The binder covers a patch of a dienelactone hydrolase family protein from Bacillales where strands and loops lie beside the C-terminal helix. Hydrophobic side chains fill the middle of this surface, and charged ones sit around the rim. The binder is a nanobody (VHH), numbered sequentially along its chain rather than by an antibody scheme. All structures and binding changes here are computed, not measured.

Target sequence: MKKNLIHEIRNEYNRIYVLGYSVGATTAWLCSEEKCDGVIGYYGSRIRDYLEINPKCPVLLFFPQQEKSFNVDELIASLNKKSNVYTKKFAGNHGFADPYSINFCEESSTQSFESMMKFIKDIHG

Starting nanobody: QLQLVESGGGLVQAGGSMRLSCAASGTFKLHAQGWHRQAPGKQRELVAKIFFDRPIYDDSVKGRFTISRDNTKNTVYLQMNSLKVEDTAVYYCAAAWDIDVRWDYWGQGTQVTVSS

Co-folded model of the target and the binder:
């Protein structure tokens, strides 16, 4: 769980956001039933194995247009049935937001970052 | 097409209570529904919203107003207690479908007048 937190905490505001990438996004998803203020996940392909989770905080999930091992659109359709969950697809492949990945896509990385920042701002009010 | 219909406005004495309703007609999953108000000569301001399932309030109404949603009716309510003359405004229901757009749809507005 804590492996996925990039900047968990360590402030006096009592606001907790969990951000995860790939395997970390699946762990962040599992945290969404805890006392979090928001969860953001990038290309959490194994979230498809934990669809029984019912988030208790807002969750924003980003996926590439396609994945080799499963149908992204089917996963998105399942996730969109849940309360608190919003999904977006971006051009590129798994790892599109990792600047050290061969799959890095600057446009998709920038657009997803902007969506994430707006999401966090909307939670704060 | 999504349409928002407000109801419940009117005249109330200071210290009183009023409940506004906003019914959304349509099939879109809304990630935000809320209330804004505009007093004469002032800019429209957010009063309260439900973002996903999380209620969020402007500081001027915290503790006095409660926003709630009946998902089975796709309807949001604004319970306004301890009303002040400063709460006098046209109240607008608003909703958002697209996460990257703040407010996609607006109601026609309902007048709330608080008399001293």
């Amino acid at each position: 769980m804590k492996k996925n937190l990039i900047h968990e905490i360590r402030n006096e505001y009592n606001r907790i956001y969990v951000l995860g990438y790939s395997v970390g996004a699946t762990t962040a998803w599992l945290c969404s039933e805890e006392k979090c203020d928001g969860v953001i996940g990038y290309y959490g392909s194994r979230i498809r194995d934990y669809l029984e989770i019912n988030p208790k905080c807002p969750v924003l999930l980003f996926f590439p247009q396609q994945e080799k091992s499963f149908n992204v659109d089917e996963l998105i359709a399942s996730l969109n049935k849940k309360s608190n969950v919003y999904t977006k697809k971006f051009a590129g492949n798994h790892g599109f937001a990792d600047p050290y990945s061969i799959n890095f896509c600057e446009e998709s990385s920038t657009q997803s970052f902007e969506s994430m920042m707006k999401f966090i701002k909307d939670i704060h009010g | 097409q999504l349409q928002l219909v407000e109801s419940g406005g009117g005249l109330v004495q200071a210290g009183g209570s009023m409940r506004l309703s906003c019914a959304a007609s349509g099939t879109f999953k809304l990630h935000a529904q809320g209330w804004h108000r505009q007093a004469p000569g002032k800019q429209r301001e957010l009063v309260a919203k439900i973002f996903f399932d999380r209620p969020i309030y402007d500081d001027s109404v915290k503790g006095r107003f409660t926003i709630s949603r009946d998902n089975t009716k796709n309807t949001v309510y604004l319970q306004m207690n301890s009303l002040k003359v400063e709460d006098t405004a046209v109240y607008y229901c608003a909703a958002a479908w697209d996460i990257d757009v703040r407010w996609d749809y607006w109601g026609q507005g309902t007048q709330v007048t608080v008399s001293s």

In the starting model, the binder's CDR2 lays F51 and F52 against target P58 and F119, while K49 and R54 form salt bridges with target D122 and D37, respectively. From CDR3, I99 rests on target Y86 and D100 pairs with target K88. K29 in CDR1 hydrogen bonds to the target backbone. Each variant is made from the running best, and residues belong to the binder unless labelled as the target's.

## Variant 1: W97V

The affinity prediction for W97V is an improvement over the starting design. This CDR3 position only grazes target Y86 with either side chain, and nearby I99 loses its packing against target K88. The contacts don't explain the gain, though a smaller residue may suit the loop's shape. W97V is carried forward.

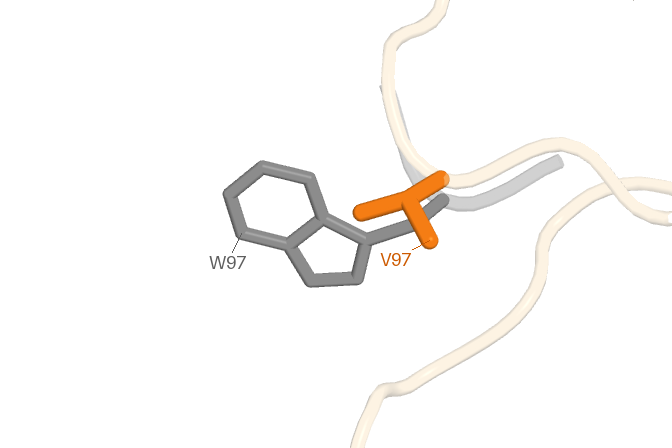
W97V, with the old side chain gray and the new one orange; target residues, blue in close-ups, are too distant to be drawn here. These views use one predicted model apiece and draw its polar contacts as dashes; the text goes by what most predictions agree on, which may be fewer bonds.

## Variant 2: F52V

In silico, F52V should lower affinity sharply. The phenylalanine ring in CDR2 spans target P58, N84, V85, Y86 and F119, whereas the valine variant cannot be placed reliably on the target. Valine is still hydrophobic, but probably too short to cover that area.

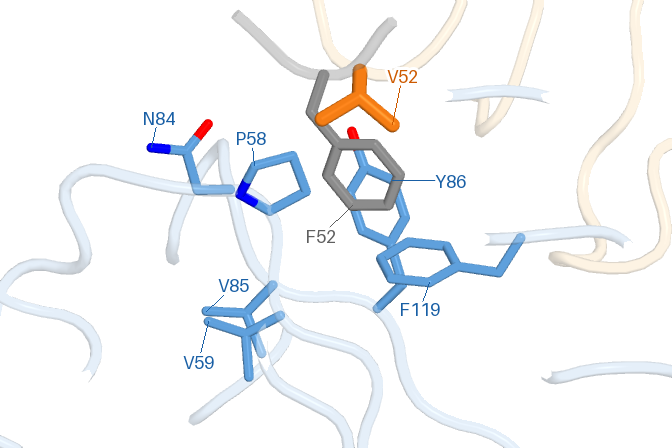
F52V among target P58, V59, N84, V85, Y86 and F119.

## Variant 3: F51I

The predicted interaction between the target and the F51I variant is essentially unaffected. F51 lies against target P58, F119, D122 and I123, and isoleucine keeps only the aspartate contact. The binder shifts, K49 loses its salt bridge, and F52 moves from target N84 and V85 onto target D122 and I123, which may compensate. The running best keeps F51.

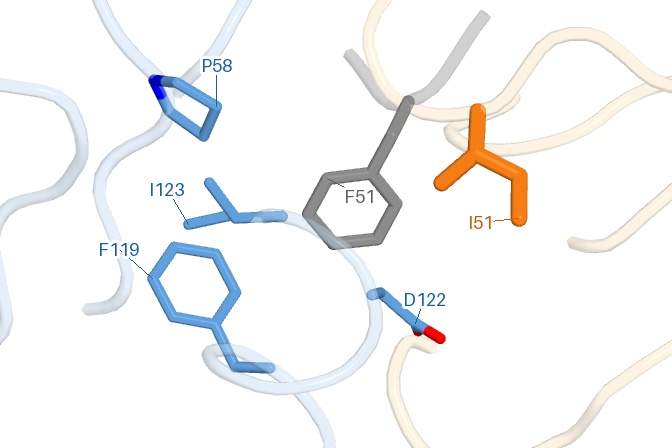
F51I beside target P58, F119, D122 and I123.

## Variant 4: K29Q/V97L

Here's the takeaway for K29Q/V97L: predicted binding deteriorates badly. No dependable bound arrangement emerges. K29 normally hydrogen bonds to the backbone of target N80, K82 and V85, and a shorter, neutral glutamine may be a poor substitute for its ammonium group. Position 97 grows at the same time, so neither change can be blamed alone.

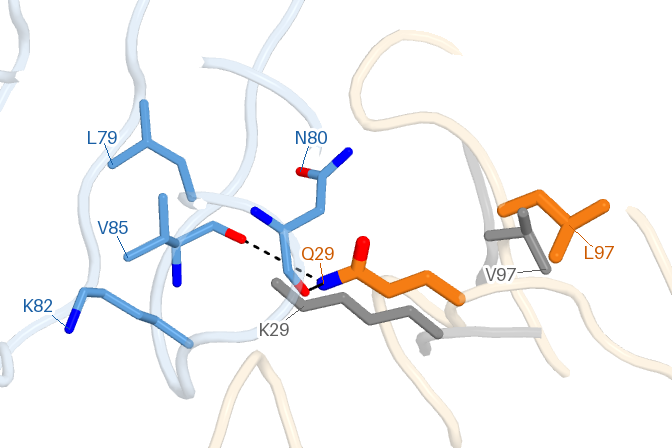
K29Q/V97L with target L79, N80, K82 and V85.

## Variant 5: I99L

If I99L is introduced, the computed verdict is severe impairment. I99 both rests against target Y86 and makes a backbone hydrogen bond to it, while the leucine variant yields no trustworthy complex. Moving the side chain's branch point may disturb how CDR3 lies along the target strand.

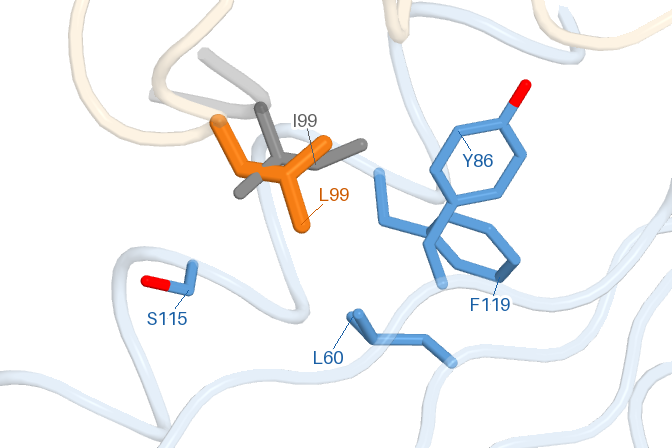
I99L near target L60, Y86, S115 and F119.

## Variant 6: F52I

For F52I, expected affinity shows a steep decline from the running best. The ring's broad contact, from target P58 across to Y86 and F119, gives way to an uncertain placement of the binder. Isoleucine fares like valine, suggesting that beta-branched side chains lack the reach or shape this site needs.

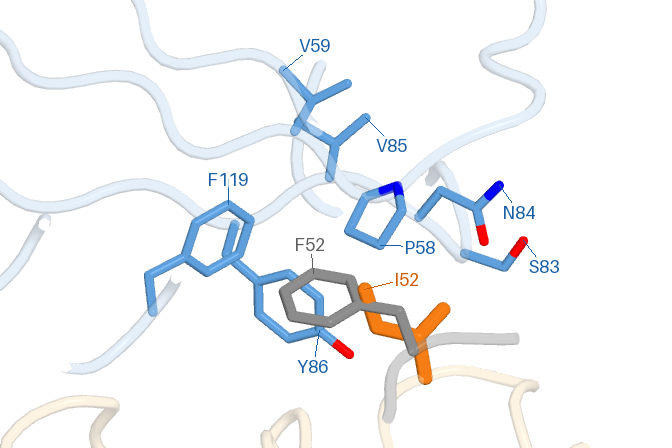
F52I with target P58, V59, S83, N84, V85, Y86 and F119.

## Variant 7: D100S

By calculation, D100S should weaken binding greatly. D100 forms a salt bridge with target K88, a hydrogen bond to target S115 and a backbone hydrogen bond to target K118. With serine, the model settles on no convincing position. Serine can hydrogen bond, but its lack of charge and shorter reach probably matter here.

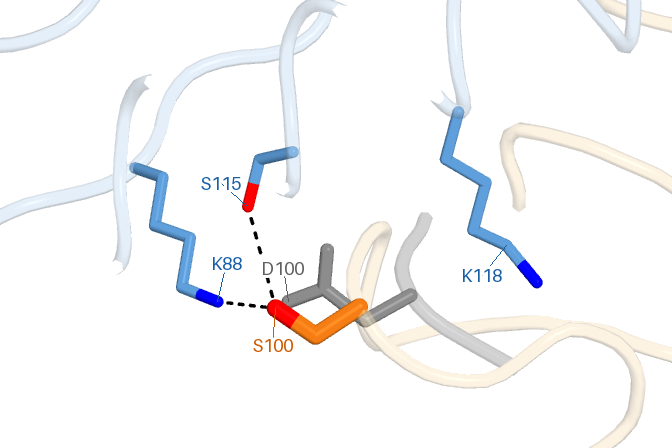
D100S beside target K88, S115 and K118.

## Variant 8: V97S

The modelled interaction with the V97S variant suffers heavily. Valine only brushes target Y86, yet serine leaves the binding geometry unresolved, so direct contacts don't account for the result. One possibility is that a nonpolar residue here supports CDR3 from within the binder.

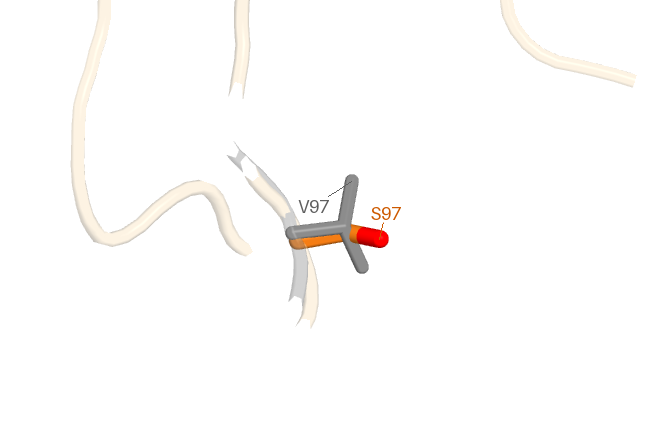
V97S, with no target residue near enough to be drawn.

## Variant 9: F51Y/R54E

The takeaway for F51Y/R54E is that predicted binding gets far worse. The variant has no reliable docked position. R54 pairs with target D37, albeit near the positive target R15, so glutamate could turn a salt bridge into repulsion. Tyrosine also brings a hydroxyl to the ring that contacts hydrophobic target P58, F119 and I123. Either change could be responsible.

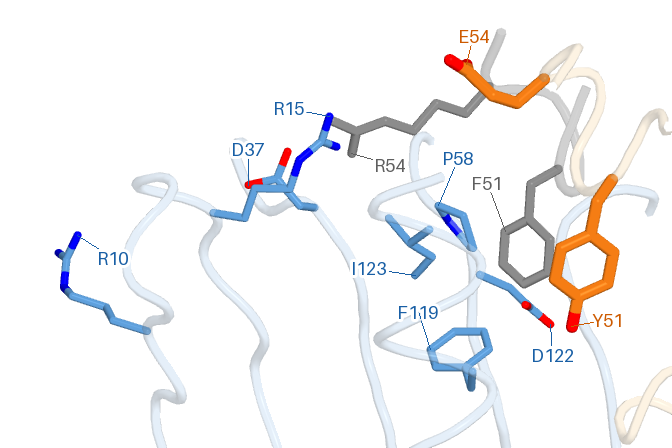
F51Y/R54E with target R10, R15, D37, P58, F119, D122 and I123.

## Variant 10: D53N

With D53N, the predicted verdict is no real change. Aspartate hydrogen bonds to target N84, and asparagine keeps that bond while adding one to target S83. The charge at this CDR2 position seems dispensable, and the extra bond brings no evident benefit. D53 stays.

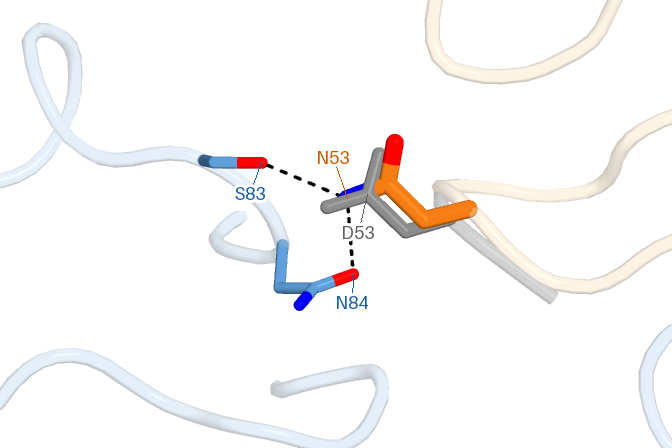
D53N next to target S83 and N84.

## Variant 11: F51V/D53N

Computed affinity for F51V/D53N shows no clear departure from the running best. Of the ring's former partners, V51 retains only target D122, and N53 hardly reaches target N84. As with F51I, F52 moves onto target D122 and I123 and K49 loses its salt bridge. Position 51 appears to tolerate shrinking because its neighbor can fill in. Neither change is kept.

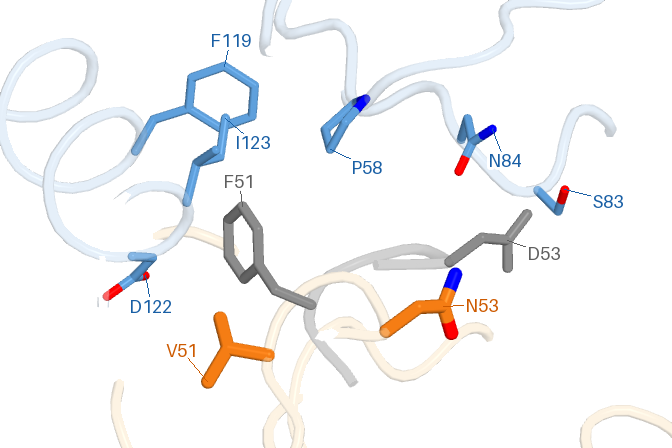
F51V/D53N with target P58, S83, N84, F119, D122 and I123.

## Variant 12: F52M/I99L

In silico, F52M/I99L should lower affinity. Methionine reaches the same target residues as phenylalanine, while leucine keeps the contacts with target Y86 and adds target L60 and F119. D53 switches its hydrogen bond from target N84 to S83. A flexible chain may fit less snugly than a flat ring, but the contacts explain neither the decline nor why this pair does less harm than I99L alone.

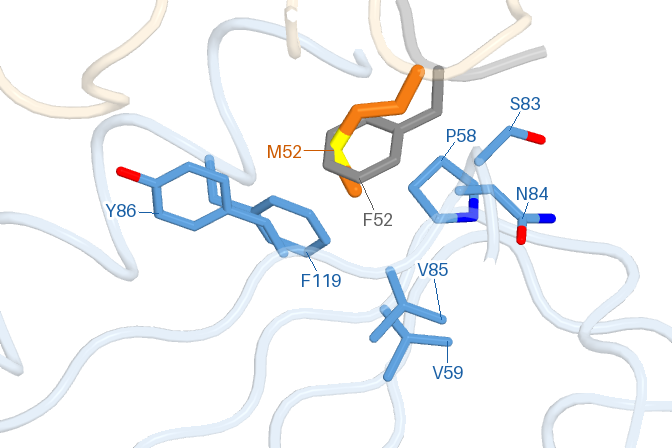
F52M among target P58, V59, S83, N84, V85, Y86 and F119.

## Variant 13: F52T/D100K

The interaction between the target and the F52T/D100K variant is predicted to suffer greatly. No credible complex is found. Threonine puts a small polar group where the ring covered target P58, Y86 and F119, and lysine puts a positive charge where aspartate paired with target K88. Both plausibly hurt, although their shares can't be separated.

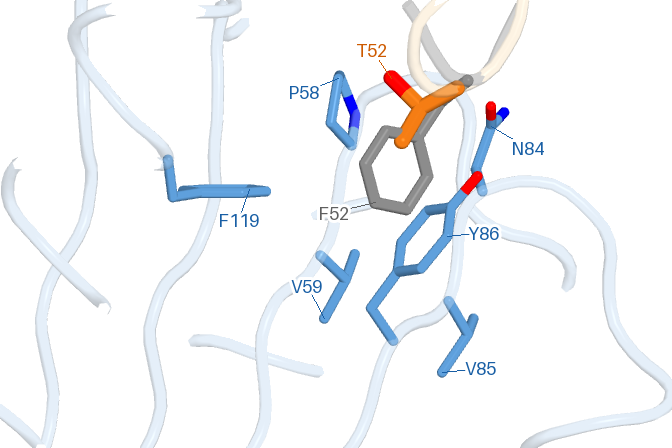
F52T beside target P58, V59, N84, V85, Y86 and F119.

## Variant 14: R102D

Here's the takeaway for R102D: modelled binding improves. In the running best, this CDR3 arginine has no consistent target partner. Aspartate forms a salt bridge with target K118, whose hydrogen bond to the binder backbone moves from D100 to I99. The new charge pair apparently outweighs both the nearness of negative target D122 and the loss of K49's salt bridge. R102D joins W97V in the running best.

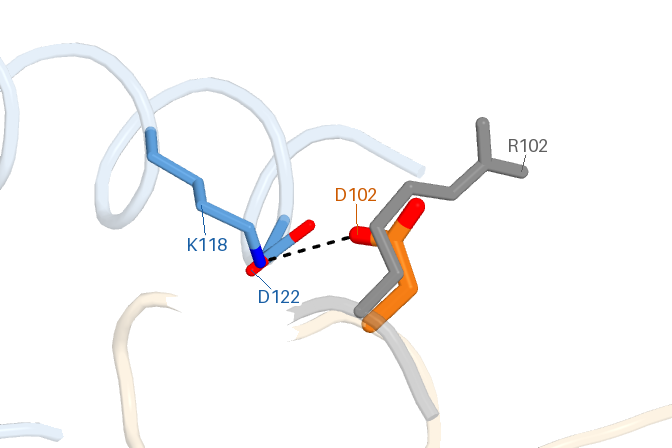
R102D with target K118 and D122.

## Variant 15: H31I/I56N

If H31I/I56N is introduced, the expected verdict for binding is improvement. H31 in CDR1 only skims target Y86, whereas isoleucine packs against it. Position 56 touches target G125 before and after. Elsewhere, K49 regains its salt bridge, while F52 loses packing with target V85 and R54 with target D37. Better hydrophobic contact with the tyrosine is a plausible cause, but neither change is tested alone. Both are carried forward.

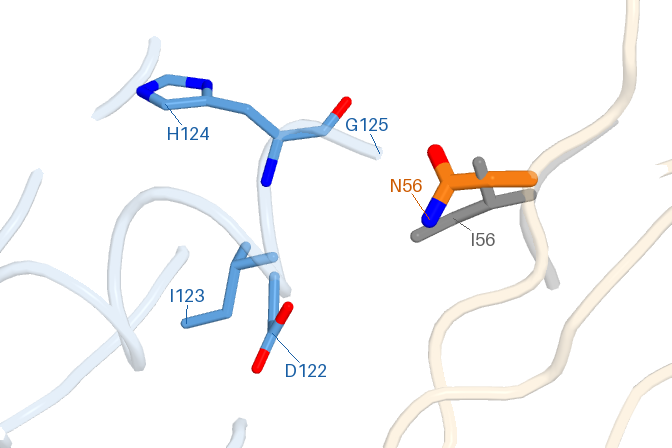
I56N near target D122, I123, H124 and G125.

## Variant 16: D53Q/I99H

The affinity forecast for D53Q/I99H is a large decline from the running best. D53 hydrogen bonds to target N84, and I99 lies on target Y86 with backbone bonds to it and target K118. The variant's placement is too uncertain to assign new contacts. A polar histidine may fit poorly against the tyrosine, though the longer glutamine could also contribute.

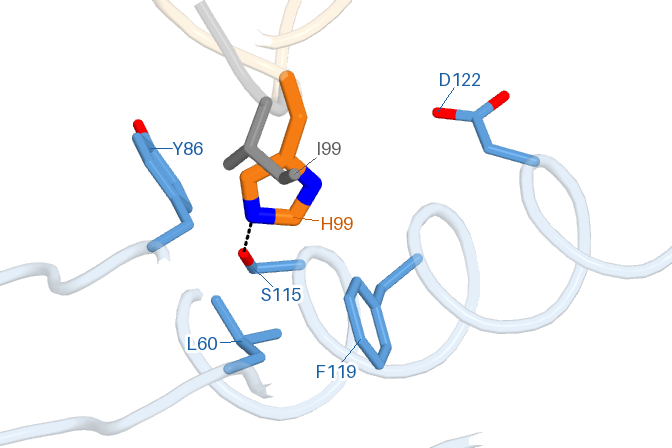
I99H with target L60, Y86, S115, F119 and D122.

## Variant 17: K49H/V97I

According to the model, K49H/V97I should reduce affinity substantially. K49 engages target D122 through both a salt bridge and a hydrogen bond to its backbone, while the shorter, mostly neutral histidine scarcely reaches it. D53 also loses its bond to target N84. I97 grazes target Y86 just as valine does, which points toward K49H, but position 97 has already mattered without visible contact changes.

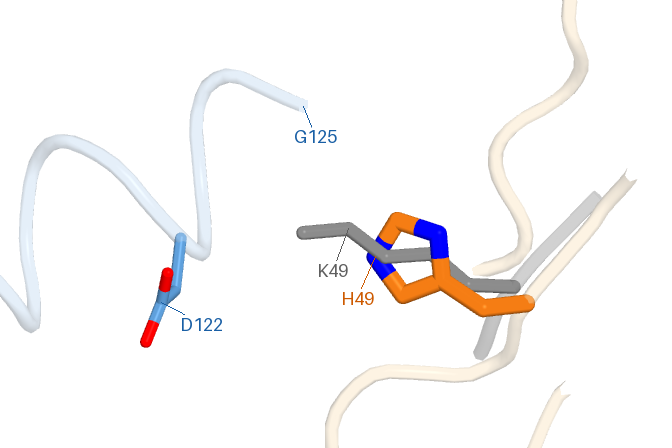
K49H beside target D122 and G125.

## Variant 18: D100N

The computed interaction with the D100N variant suffers severely. Asparagine keeps the hydrogen bond to target S115 but loses the salt bridge with target K88, and K49 loses its bond to the backbone of target D122. Because asparagine is nearly the same size as aspartate, this result and D100S together suggest that the negative charge is what counts.

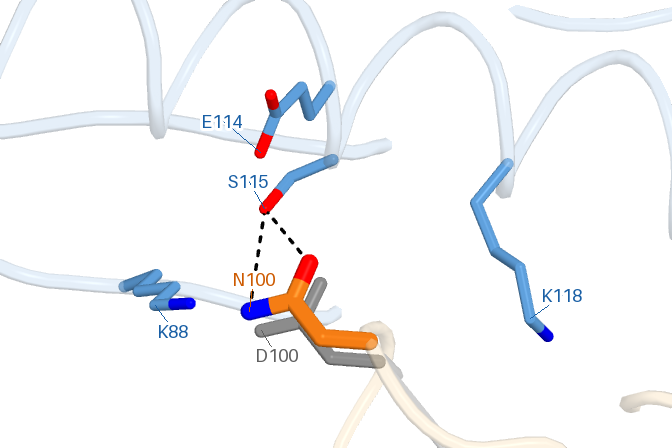
D100N with target K88, E114, S115 and K118.

## The final design and what the target favors

The overall best is variant 15, which carries H31I/I56N/W97V/R102D. It is predicted to bind far better than the start, and its interface is modelled with confidence.

Final sequence: QLQLVESGGGLVQAGGSMRLSCAASGTFKLIAQGWHRQAPGKQRELVAKIFFDRPNYDDSVKGRFTISRDNTKNTVYLQMNSLKVEDTAVYYCAAAVDIDVDWDYWGQGTQVTVSS

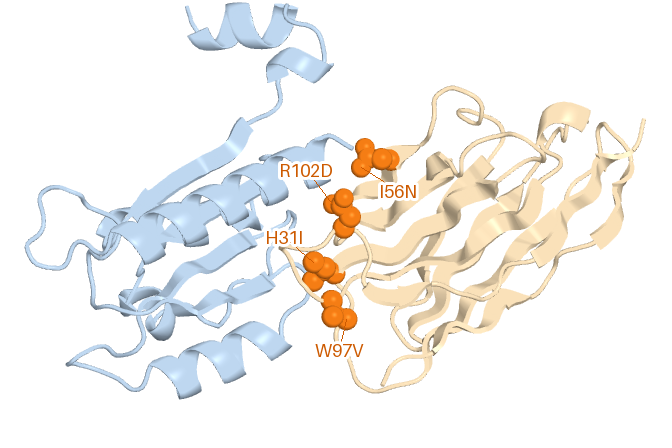
The whole final complex, with the target pale blue, the binder pale orange and side chains that differ from the start as orange spheres.

At the center of the patch, the predictions favor a broad aromatic side chain at binder position 52, covering target P58, Y86 and F119. They also favor isoleucine at 99, lying against target Y86 with its backbone hydrogen bonded. I31 adds packing on that same tyrosine, although its benefit is seen only together with N56. Valine is the preferred residue tried at 97, probably for indirect reasons.

Around the rim, the predictions favor complementary charges, most clearly aspartates at 100 and 102 facing target K88 and K118. K29 against the target backbone, K49 against target D122 and R54 against target D37 also look worth keeping, though each is changed only as part of a pair. There is more freedom at 51, which accepts smaller hydrophobic residues, and at 53, which accepts asparagine.

The predictions argue against short, beta-branched residues at 52, serine at 97, loss of the negative charge at 100, and even a swap as mild as leucine at 99.